Redesigning a minibinder against a DUF3828 domain-containing protein

The binder covers a surface built from helices, strands and loops on a DUF3828 domain-containing protein from Enterobacteriaceae. Nonpolar side chains lie among charged and polar ones there, and a stretch near the target's C-terminus offers backbone for hydrogen bonding. The 93-residue minibinder meets it mainly with its first helix and the loop and strand that follow.

Target sequence: MKTSIIMSLLFSASAFAQPDMTASHEPQQAARHFNEWYIQQVTAGKFPITDSNEIDKYVTADSLNELRHAQDPRYADEEFYDADFFLKAQDTGEDWLQNVTVVSAEYDPVCTNVYIAFGKKEEHIIIDCMVRENGIWKVKSVARQLAIRPYESRK

Starting binder: MTEEELDKFAKKLLIHVAQKGDELLSSGFGIELEEDEGYEVNEKDKTVSIYLDDDKKIVINLSKYKNIEDITFEDLLKSVDRVIEAIKEYRSR

This is the structural model for those sequences.
């Protein structure tokens, strides 16, 4: 009666499920998680661009350097942007914290463009340019969908 | 090339203009279009026009392409650079 070695060999495949690799392979998840975290920070009265190292997990280093440089009064007009760079708004909407929605995503050679809606009505849409940095999907730049509009002639 | 295809190209162009404008933050320029600016497509002429006011526009002529899919990414980026340069010049006056 000996039940010798069998129990030590059953550990194989499950050790390779890596949550960070799953997040890094899906730019839509990365964009949504960043915006949820960022809205939570802003709603709590924080300014993560200068006051957080956690933002480095979500935003590319080059973009953060540019943003932090722009916040230094020695280099830029203090009124350079009246709206938050990531939210493209002066204030958060009342229901944004609970309603961050991936609308769609489009690949191109520069980045993966992820369309994110804030609020239940999905009327405030931003476009996150997502790129991989050291294997992690991060925000490189942001556009507001509303700034992409047909010309309204006054004639 | 249809009006819908030209409209799709115009939107893609302006997304890239905004994204490249973000890379220029340290130079003091935001490149997103303002409320009184915008694009117009013309199916007959196969053009996308970017209006900065009633008298100032940048025209991207696409008549040499049979289909929207024939426009290379390199040509798109050249058009992005033209639009950015025109916006920077217009806003610096």
């Amino acid at each position: 009666m000996k039940t010798s070695i069998i129990m030590s060999l059953l550990f194989s495949a499950s050790a390779f499920a890596q949550p960070d690799m799953t997040a890094s392979h899906e730019p839509q998840q990365a964009a949504r998680h960043f915006n949820e975290w960022y809205i939570q920070q802003v709603t709590a009265g924080k300014f993560p661009i200068t006051d957080s190292n956690e933002i480095d997990k979500y935003v590319t280093a080059d973009s953060l350097n540019e943003l932090r440089h722009a916040q230094d009064p020695r280099y830029a007009d203090e009124e350079f942007y009246d709206a938050d760079f990531f939210l493209k708004a002066q204030d958060t909407g009342e229901d944004w914290l609970q309603n961050v929605t991936v609308v769609s995503a489009e690949y191109d050679p520069v980045c993966t463009n992820v369309y994110i809606a804030f609020g239940k009505k999905e009327e405030h849409i931003i476009i996150d340019c997502m790129v991989r940095e050291n294997g992690i999907w991060k925000v490189k730049s942001v556009a507001r969908q509303l700034a992409i509009r047909p010309y309204e002639s006054r004639k | 090339m249809t009006e819908e295809e030209l409209d799709k190209f115009a939107k893609k162009l302006l997304i890239h203009v905004a994204q490249k404008g973000d890379e220029l933050l340290s130079s003091g320029f935001g490149i997103e279009l303002e409320e009184d600016e915008g694009y117009e497509v013309n199916e007959k002429d196969k053009t996308v026009s970017i209006y900065l006011d009633d008298d100032k526009k940048i025209v991207i002529n696409l008549s040499k392409y049979k289909n929207i899919e024939d426009i290379t990414f390199e040509d798109l980026l050249k058009s992005v650079d033209r639009v950015i340069e025109a916006i920077k010049e217009y806003r610096s006056r």

All structures and all gains or losses in binding are computed predictions, unconfirmed by measurement. Each round alters the reference, meaning the best design so far, and is compared with it. Changed residues are always the binder's, and their contact partners are the target's.

1. What does Phe29Leu/Leu33Lys/Glu37Ser do to the binder's loop? Phe29 grazes target Phe80 and Tyr81, Leu33 hydrogen-bonds to Arg149 through its backbone, and Glu37 brushes Arg149 and Tyr151. Result: the variant underperforms in silico. Ser37 gains a hydrogen bond to Arg149, but Lys33 has no lasting contact, Leu29 only skims Ala147, and the binder shifts. Exchanging an acid for a base within this loop may suit the positive Arg149 poorly.

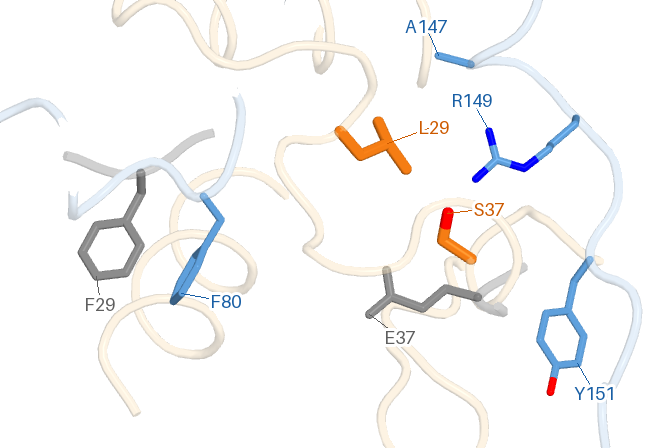
Glu37Ser and Phe29Leu near target Phe80, Ala147, Arg149 and Tyr151, with old side chains gray, new ones orange and target residues blue. Dashes in these pictures mark polar contacts in a single prediction; a bond that most other predictions lack is treated as absent in the text.

2. How does Glu32Asp/Asp54Glu fare, with one acid shortened and another lengthened? Glu32 rests on target Ala147, while Asp54 hydrogen-bonds to Tyr151 through both side chain and backbone and touches Lys155. Result: a weaker binder is expected. Asp32 still reaches Ala147, but Glu54 keeps only the backbone bond, and binder Glu23 loses its salt bridge to target Lys140. The longer acid probably fits less well beside Tyr151.

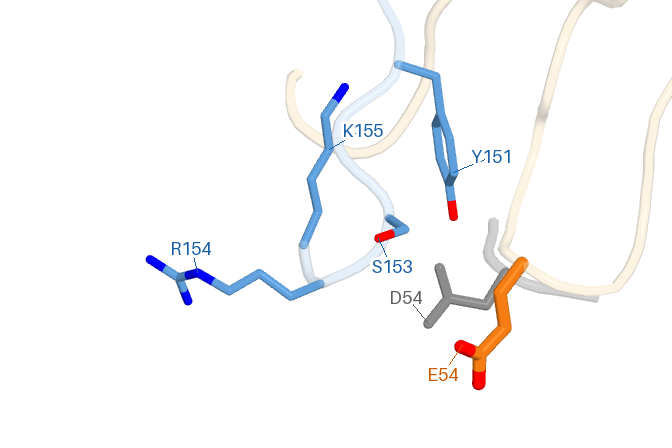
Asp54Glu beside target Tyr151, Arg154 and Lys155.

3. What follows from Gln19Val/Gly30Leu/Leu76Tyr? Gln19, in the first helix, hydrogen-bonds to target Asn113; Gly30 and Leu76 have no regular partners. Result: the design underperforms badly in silico, and no reliable bound structure emerges. Valine cannot replace the amide's hydrogen bond, although the larger residues at 30 and 76 could also disturb the binder's own fold.

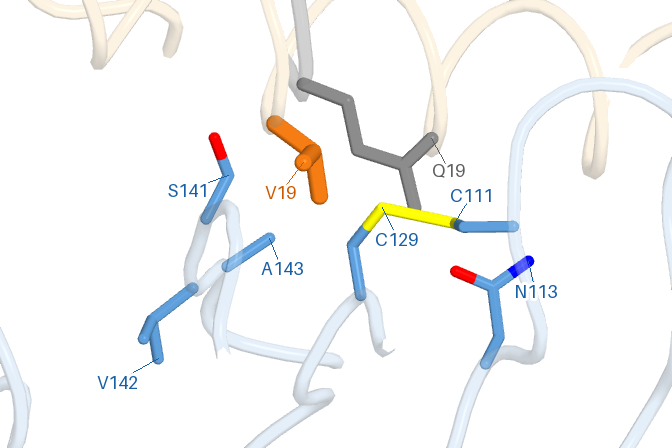
Gln19Val near target Asn113, Ser141, Val142 and Ala143.

4. What is the effect of Leu25Ser/Leu33Phe? Leu25, late in the first helix, nestles among target Leu67, Tyr81 and Phe85, and the backbone of Leu33 bonds to Arg149. Result: this is expected to be a much weaker binder. Its position on the target cannot be modelled with confidence. Small, polar serine plausibly leaves the hydrophobic patch uncovered, though Phe33 may share the blame.

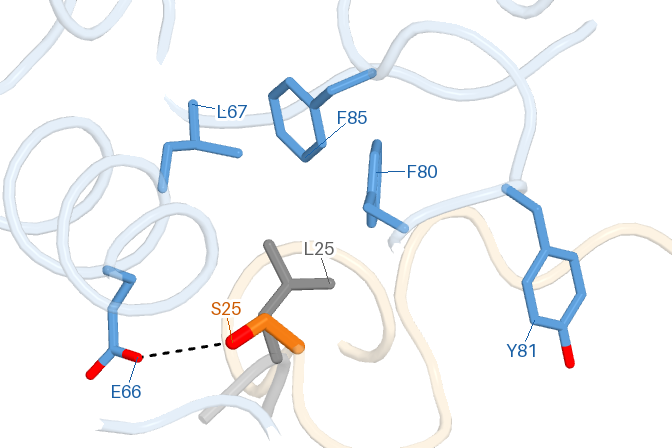
Leu25Ser facing target Leu67, Tyr81 and Phe85.

5. How does the interface respond to Lys11Ile/Ile15Val/Glu32Phe? Lys11 leans on target Ile148, Ile15 on Ile127 and Ile148, and Glu32 on Ala147. Result: in silico, it underperforms by a wide margin. Ile11 and Val15 keep the same partners, but Phe32 finds none, and as the binder moves its Leu25 leaves target Leu67 and Phe85. Valine may fill the space between the target's isoleucines less fully, while the new ring contributes no contact.

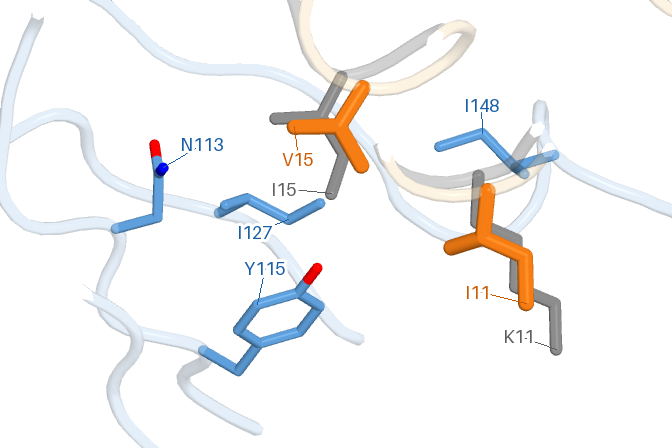
Ile15Val and Lys11Ile near target Tyr115, Ile127 and Ile148.

6. Where does Lys11Asn/Asp36Phe lead? Lys11 lies against target Ile148, and Asp36 sits at the fringe of Tyr151 and Arg154. Result: the variant is expected to be a weaker binder. Asn11 still meets Ile148. The backbone of Phe36 bonds to Arg149, but binder Leu33 and Glu34 lose their own backbone bonds to it. The loop seems to rearrange at a net cost, perhaps also missing an acid near the arginines.

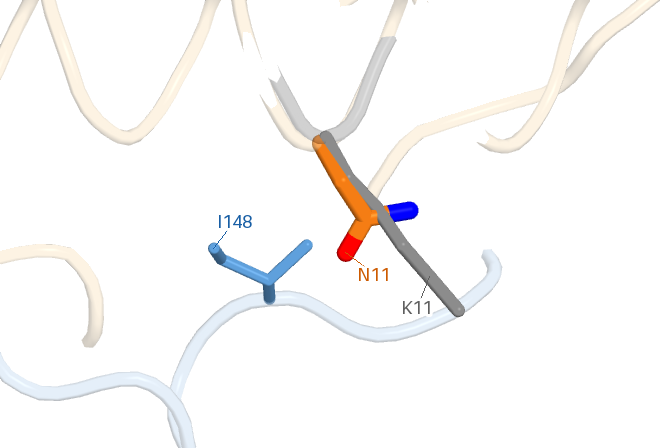
Lys11Asn beside target Ile148.

7. What happens with the all-nonpolar set Ile15Val/Leu25Met/Leu33Met? Ile15 touches target Ile127 and Ile148, Leu25 touches Leu67, Tyr81 and Phe85, and Leu33 offers its backbone to Arg149. Result: the design heavily underperforms in silico. Val15 retains its partners, Met25 holds only Phe85, and Met33 lies on Ala147 without the backbone bond. Shape probably matters as well as hydrophobicity, since flexible methionine does not reproduce leucine's fit at 25.

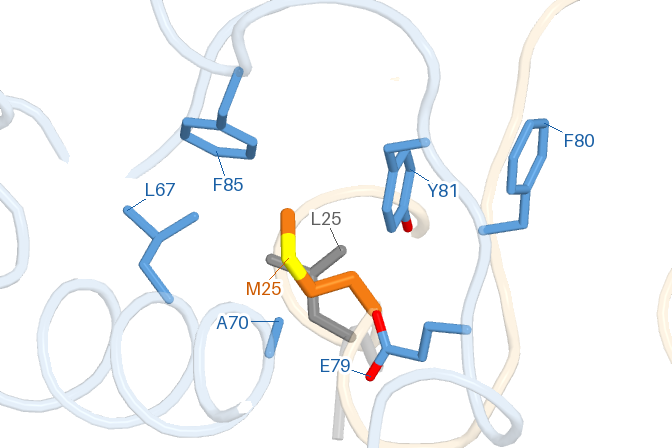
Leu25Met among target Leu67, Tyr81 and Phe85.

8. What comes of Gly28Val/Tyr39Phe? Gly28 makes no consistent contact. Tyr39, in the binder's first strand, pairs backbone to backbone with target Arg149 and Tyr151 and lies against Arg149 and Pro150. Result: a far weaker binder is expected, with no dependable placement on the target. Phenylalanine lacks only the hydroxyl, so the known contacts do not explain this. Valine may instead strain a turn that relies on glycine's flexibility.

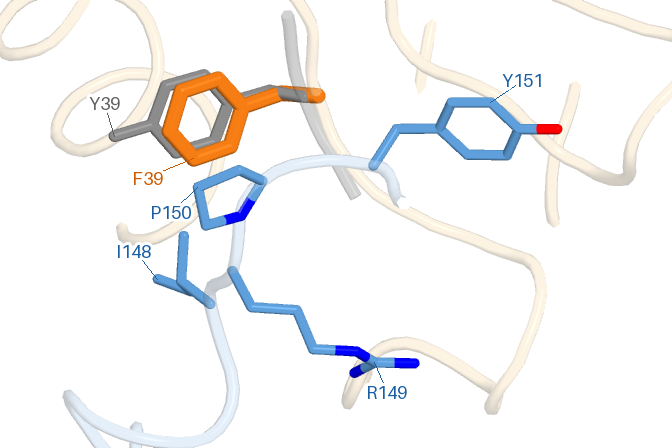
Tyr39Phe alongside target Arg149, Pro150 and Tyr151.

9. How does Ser26Ala/Phe29Asn/Glu32Gln compare? Ser26, near the end of the first helix, grazes target Glu66, Phe29 brushes Phe80 and Tyr81, and Glu32 rests on Ala147. Result: it outperforms the reference by a wide margin in silico and replaces it. Ala26 settles against Glu66 and Ala70, Gln32 hydrogen-bonds to Asp82, and Asn29 has no stable partner. Binder Asp22 gains a backbone bond to target Tyr81, though binder Leu25 gives up Leu67 and Phe85. Alanine favors a helix, and a neutral amide can approach Asp82 where an acid would be repelled. Either may help, but no change is isolated.

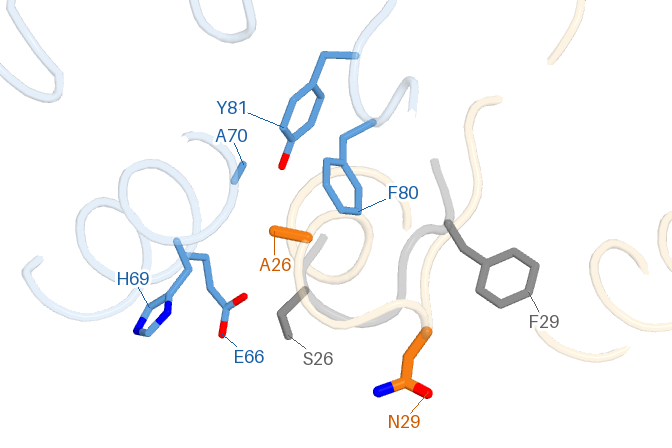
Ser26Ala and Phe29Asn near target Glu66, Ala70, Phe80 and Tyr81.

10. What does removing acids through Glu23Thr/Glu34Gln/Glu35Ala do? Glu23 forms a salt bridge with target Lys140 and a hydrogen bond with Ser141. Glu34 and Glu35 bond to Arg149 through their backbones, and Glu35 also lies against it. Result: the variant underperforms in silico. Thr23 only skims its neighbors, Gln34 disengages, and Ala35 keeps just the backbone bond. The likely cost is that contacts disappear with nothing firm in their place.

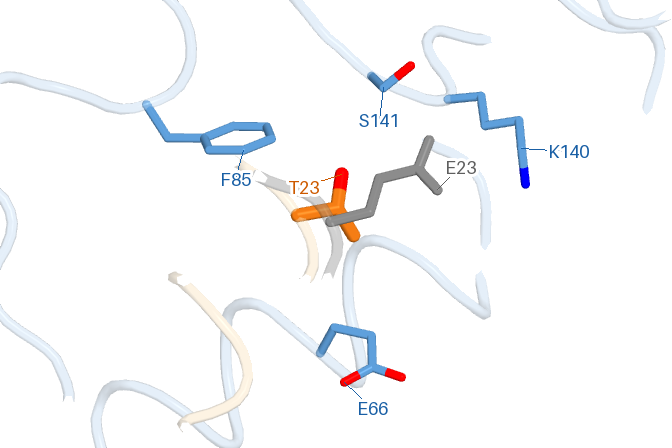
Glu23Thr near target Phe85, Lys140 and Ser141.

11. What is the outcome of His16Arg/Tyr39Ile? His16 hydrogen-bonds to target Asp108 and touches Val110, while Tyr39 pairs with the backbone of Arg149 and Tyr151. Result: this is expected to be a much weaker binder. Arg16 makes a salt bridge with Asp108, but Ile39 loses the pairing and meets Ile148 instead. The binder shifts, and its Ile15 leaves Ile148. The new salt bridge apparently cannot make up for the lost pairing.

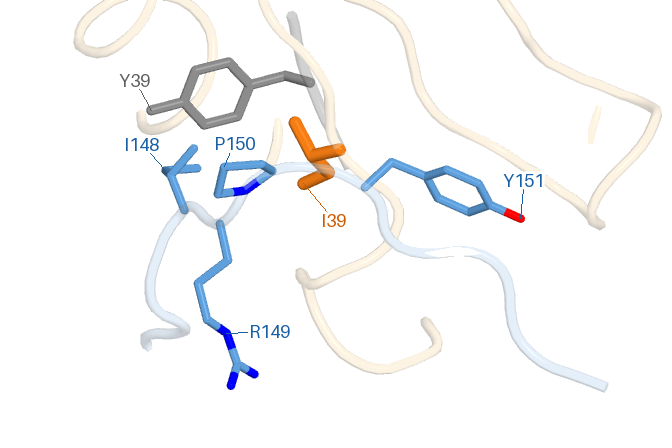
Tyr39Ile beside target Ile148, Arg149, Pro150 and Tyr151.

12. How does Ala26Val/Glu35Gln/Asp54Met perform? Ala26 sits against target Glu66 and Ala70, Glu35 engages Arg149, and Asp54 hydrogen-bonds to Tyr151. Result: it underperforms markedly in silico. Val26 contacts Glu66, Leu67 and Phe85, Gln35 hardly reaches Arg149, and Met54 trades the hydrogen bond for contact with Arg154. The bonds from binder Asp22 to target Tyr81 and binder Gln32 to target Asp82 also vanish. Branched valine may be too bulky to seat the helix as alanine does.

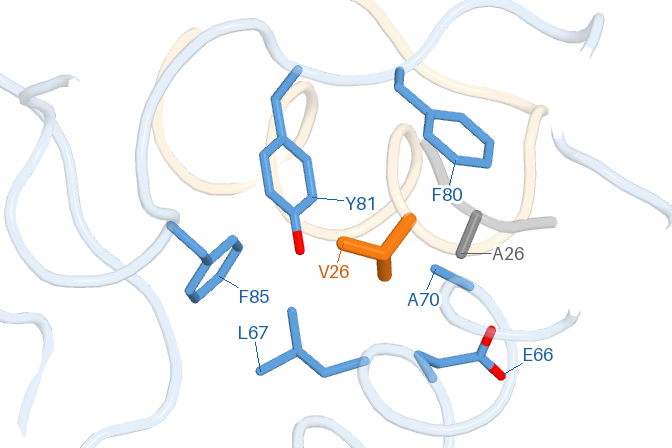
Ala26Val among target Glu66, Leu67, Ala70 and Phe85.

13. What does Glu23Pro/Glu35Pro/Glu37Gln bring? Glu23 engages target Lys140 and Ser141, Glu35 holds Arg149, and Glu37 brushes the same arginine. Result: a far weaker binder is expected. Pro23 touches Glu66, Pro35 nearly loses Arg149, and the backbone of Gln37 bonds to it instead. The binder shifts, and its Asp22 and Leu25 lose contacts with target Tyr81. Proline has no backbone NH to donate, so it probably distorts the helix at 23 and may constrain the loop at 35.

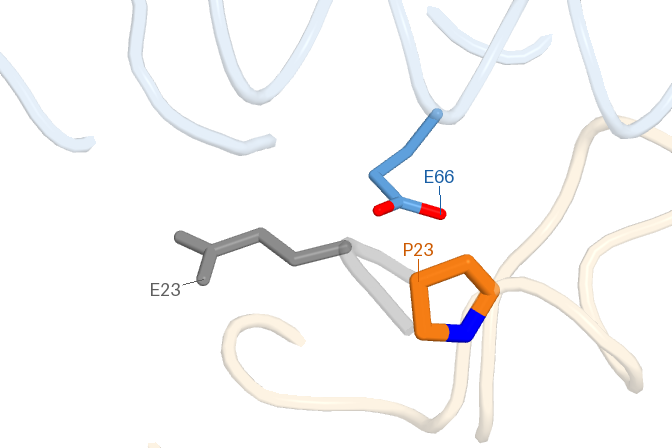
Glu23Pro near target Glu66, with the old binder laid onto the new pose.

14. How does Ile15Asp/Glu34Ser turn out? Ile15 lies against target Ile127 and Ile148, and the backbone of Glu34 bonds to Arg149. Result: in silico, the variant underperforms severely. Asp15 hydrogen-bonds to Tyr115 and Gln145 and still touches Ile127, while Ser34 only grazes Leu146 and Ile148. The binder moves, taking its Lys11 off target Ile148 and its His16 off Asp108 and Val110. Burying a charge in this nonpolar spot probably costs more than the new bonds repay.

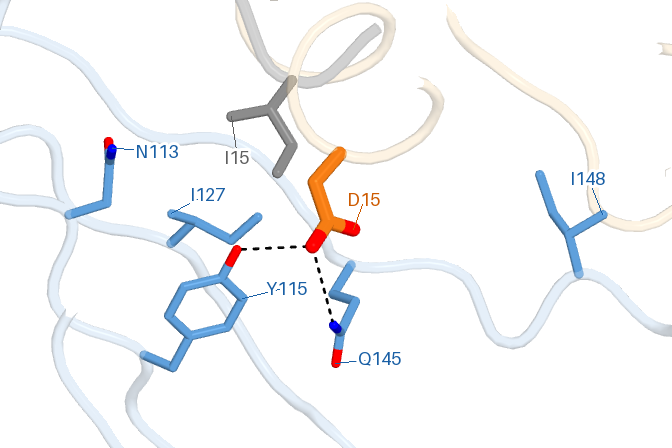
Ile15Asp among target Tyr115, Ile127, Gln145 and Ile148.

15. What happens with Glu23Val/Asp36Glu? Glu23 forms a salt bridge with target Lys140 and bonds to Ser141, while Asp36 forms a salt bridge with Arg154. Result: the variant is expected to be a stronger binder and becomes the reference. Val23 lies against Ser63 and Phe85, Glu36 only brushes Tyr151 and Arg154, and binder Ser27 gains a hydrogen bond to target Glu66. Both salt bridges are gone. Valine may compensate by covering Phe85, which the similarly shaped but polar threonine of round 10 only skimmed.

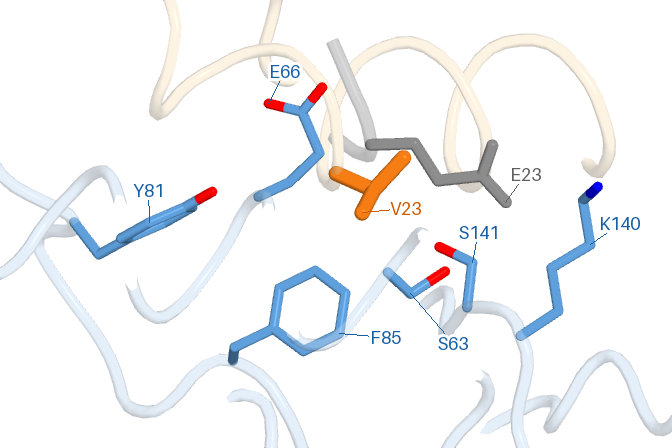
Glu23Val near target Ser63, Phe85, Lys140 and Ser141.

16. What does Lys12Leu/Leu14Met/Asp22Leu do to the first helix? Lys12 grazes target Asp108 and Leu14 touches Ile148. Asp22 has a salt bridge to Lys88, a backbone bond to Tyr81 and contact with Phe85. Result: the design underperforms greatly in silico. Leu12 meets Asp108 and Met14 stays on Ile148, but Leu22 keeps only Phe85. Binder Val23 and Ser27 also lose the contacts gained in round 15. The acid at 22 may help hold this end of the helix in place.

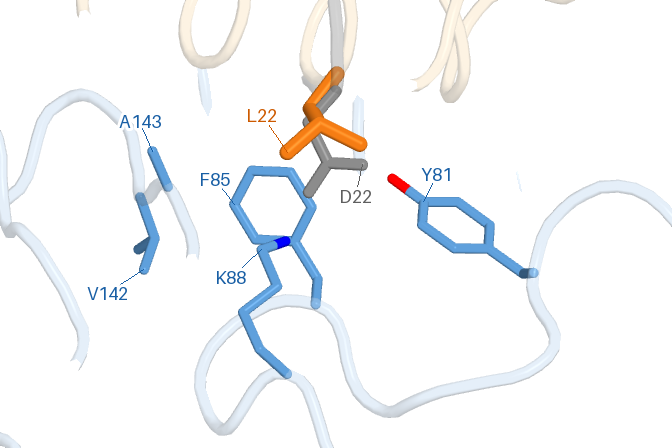
Asp22Leu near target Tyr81, Phe85 and Lys88.

17. How does Asp22Val/Tyr39Arg fare? Asp22 engages target Tyr81, Phe85 and Lys88, and Tyr39 pairs with the backbone of Arg149 and Tyr151. Result: it is expected to be a much weaker binder. Val22 touches Leu67 and Phe85 but makes no polar bonds. Arg39 loses the pairing, meets Ile148 and bonds through its backbone to Arg154, bringing like charges together. The binder shifts, and its Leu14 and Ile15 leave Ile148. Lost anchors and charge repulsion probably both contribute.

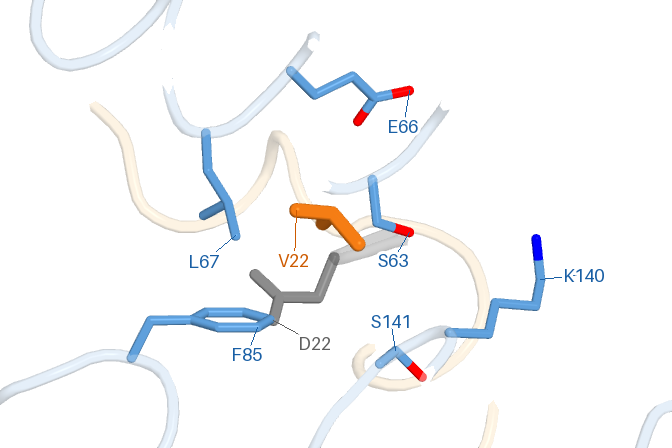
Asp22Val near target Leu67, Phe85 and Lys140, with the old binder laid onto the new pose.

The best design is that of round 15, carrying Glu23Val/Ser26Ala/Phe29Asn/Glu32Gln/Asp36Glu. It is expected to be a far stronger binder than the starting design, and its interface is predicted with confidence.

Final binder: MTEEELDKFAKKLLIHVAQKGDVLLASGNGIQLEEEEGYEVNEKDKTVSIYLDDDKKIVINLSKYKNIEDITFEDLLKSVDRVIEAIKEYRSR

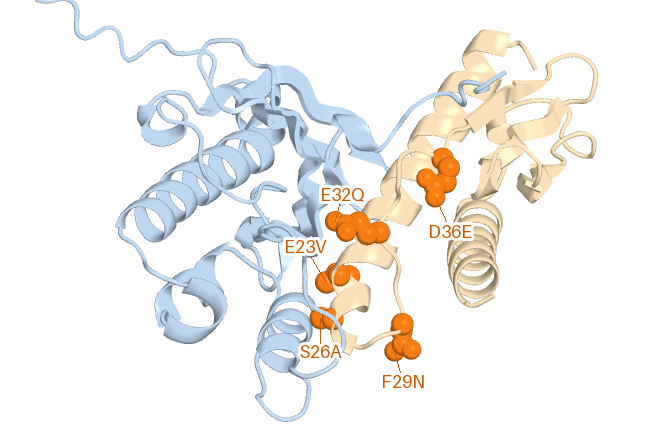
The whole final complex, with the target pale blue, the binder pale orange and side chains that differ from the start as orange spheres.

Because changes always come in groups, what the predictions favor at any one position is an inference. The binder's first helix carries most of the modelled interface. It is best served by nonpolar Leu14 and Ile15 against target Ile148, with Ile15 also covering Ile127, and by hydrogen bonds from His16 to target Asp108 and Gln19 to target Asn113. Further along, the predictions favor an acid at 22 for target Lys88, valine at 23 for Phe85, leucine at 25 for Tyr81 and a small alanine at 26 for Ala70. Beyond the helix, they favor a neutral amide at 32 for target Asp82, an acid at 35 beside Arg149, and Tyr39 and Asp54 along the target's Arg149 to Tyr151 stretch.

The predictions argue against a charge or a smaller side chain at 15, nonpolar replacements at 19 and 22, proline within the helix, extra bulk at 26 and replacing Tyr39. They also suggest leaving Gly28 and Gly30 alone. Overall, they favor close fit and preserved backbone pairing over simply adding salt bridges or hydrophobic bulk.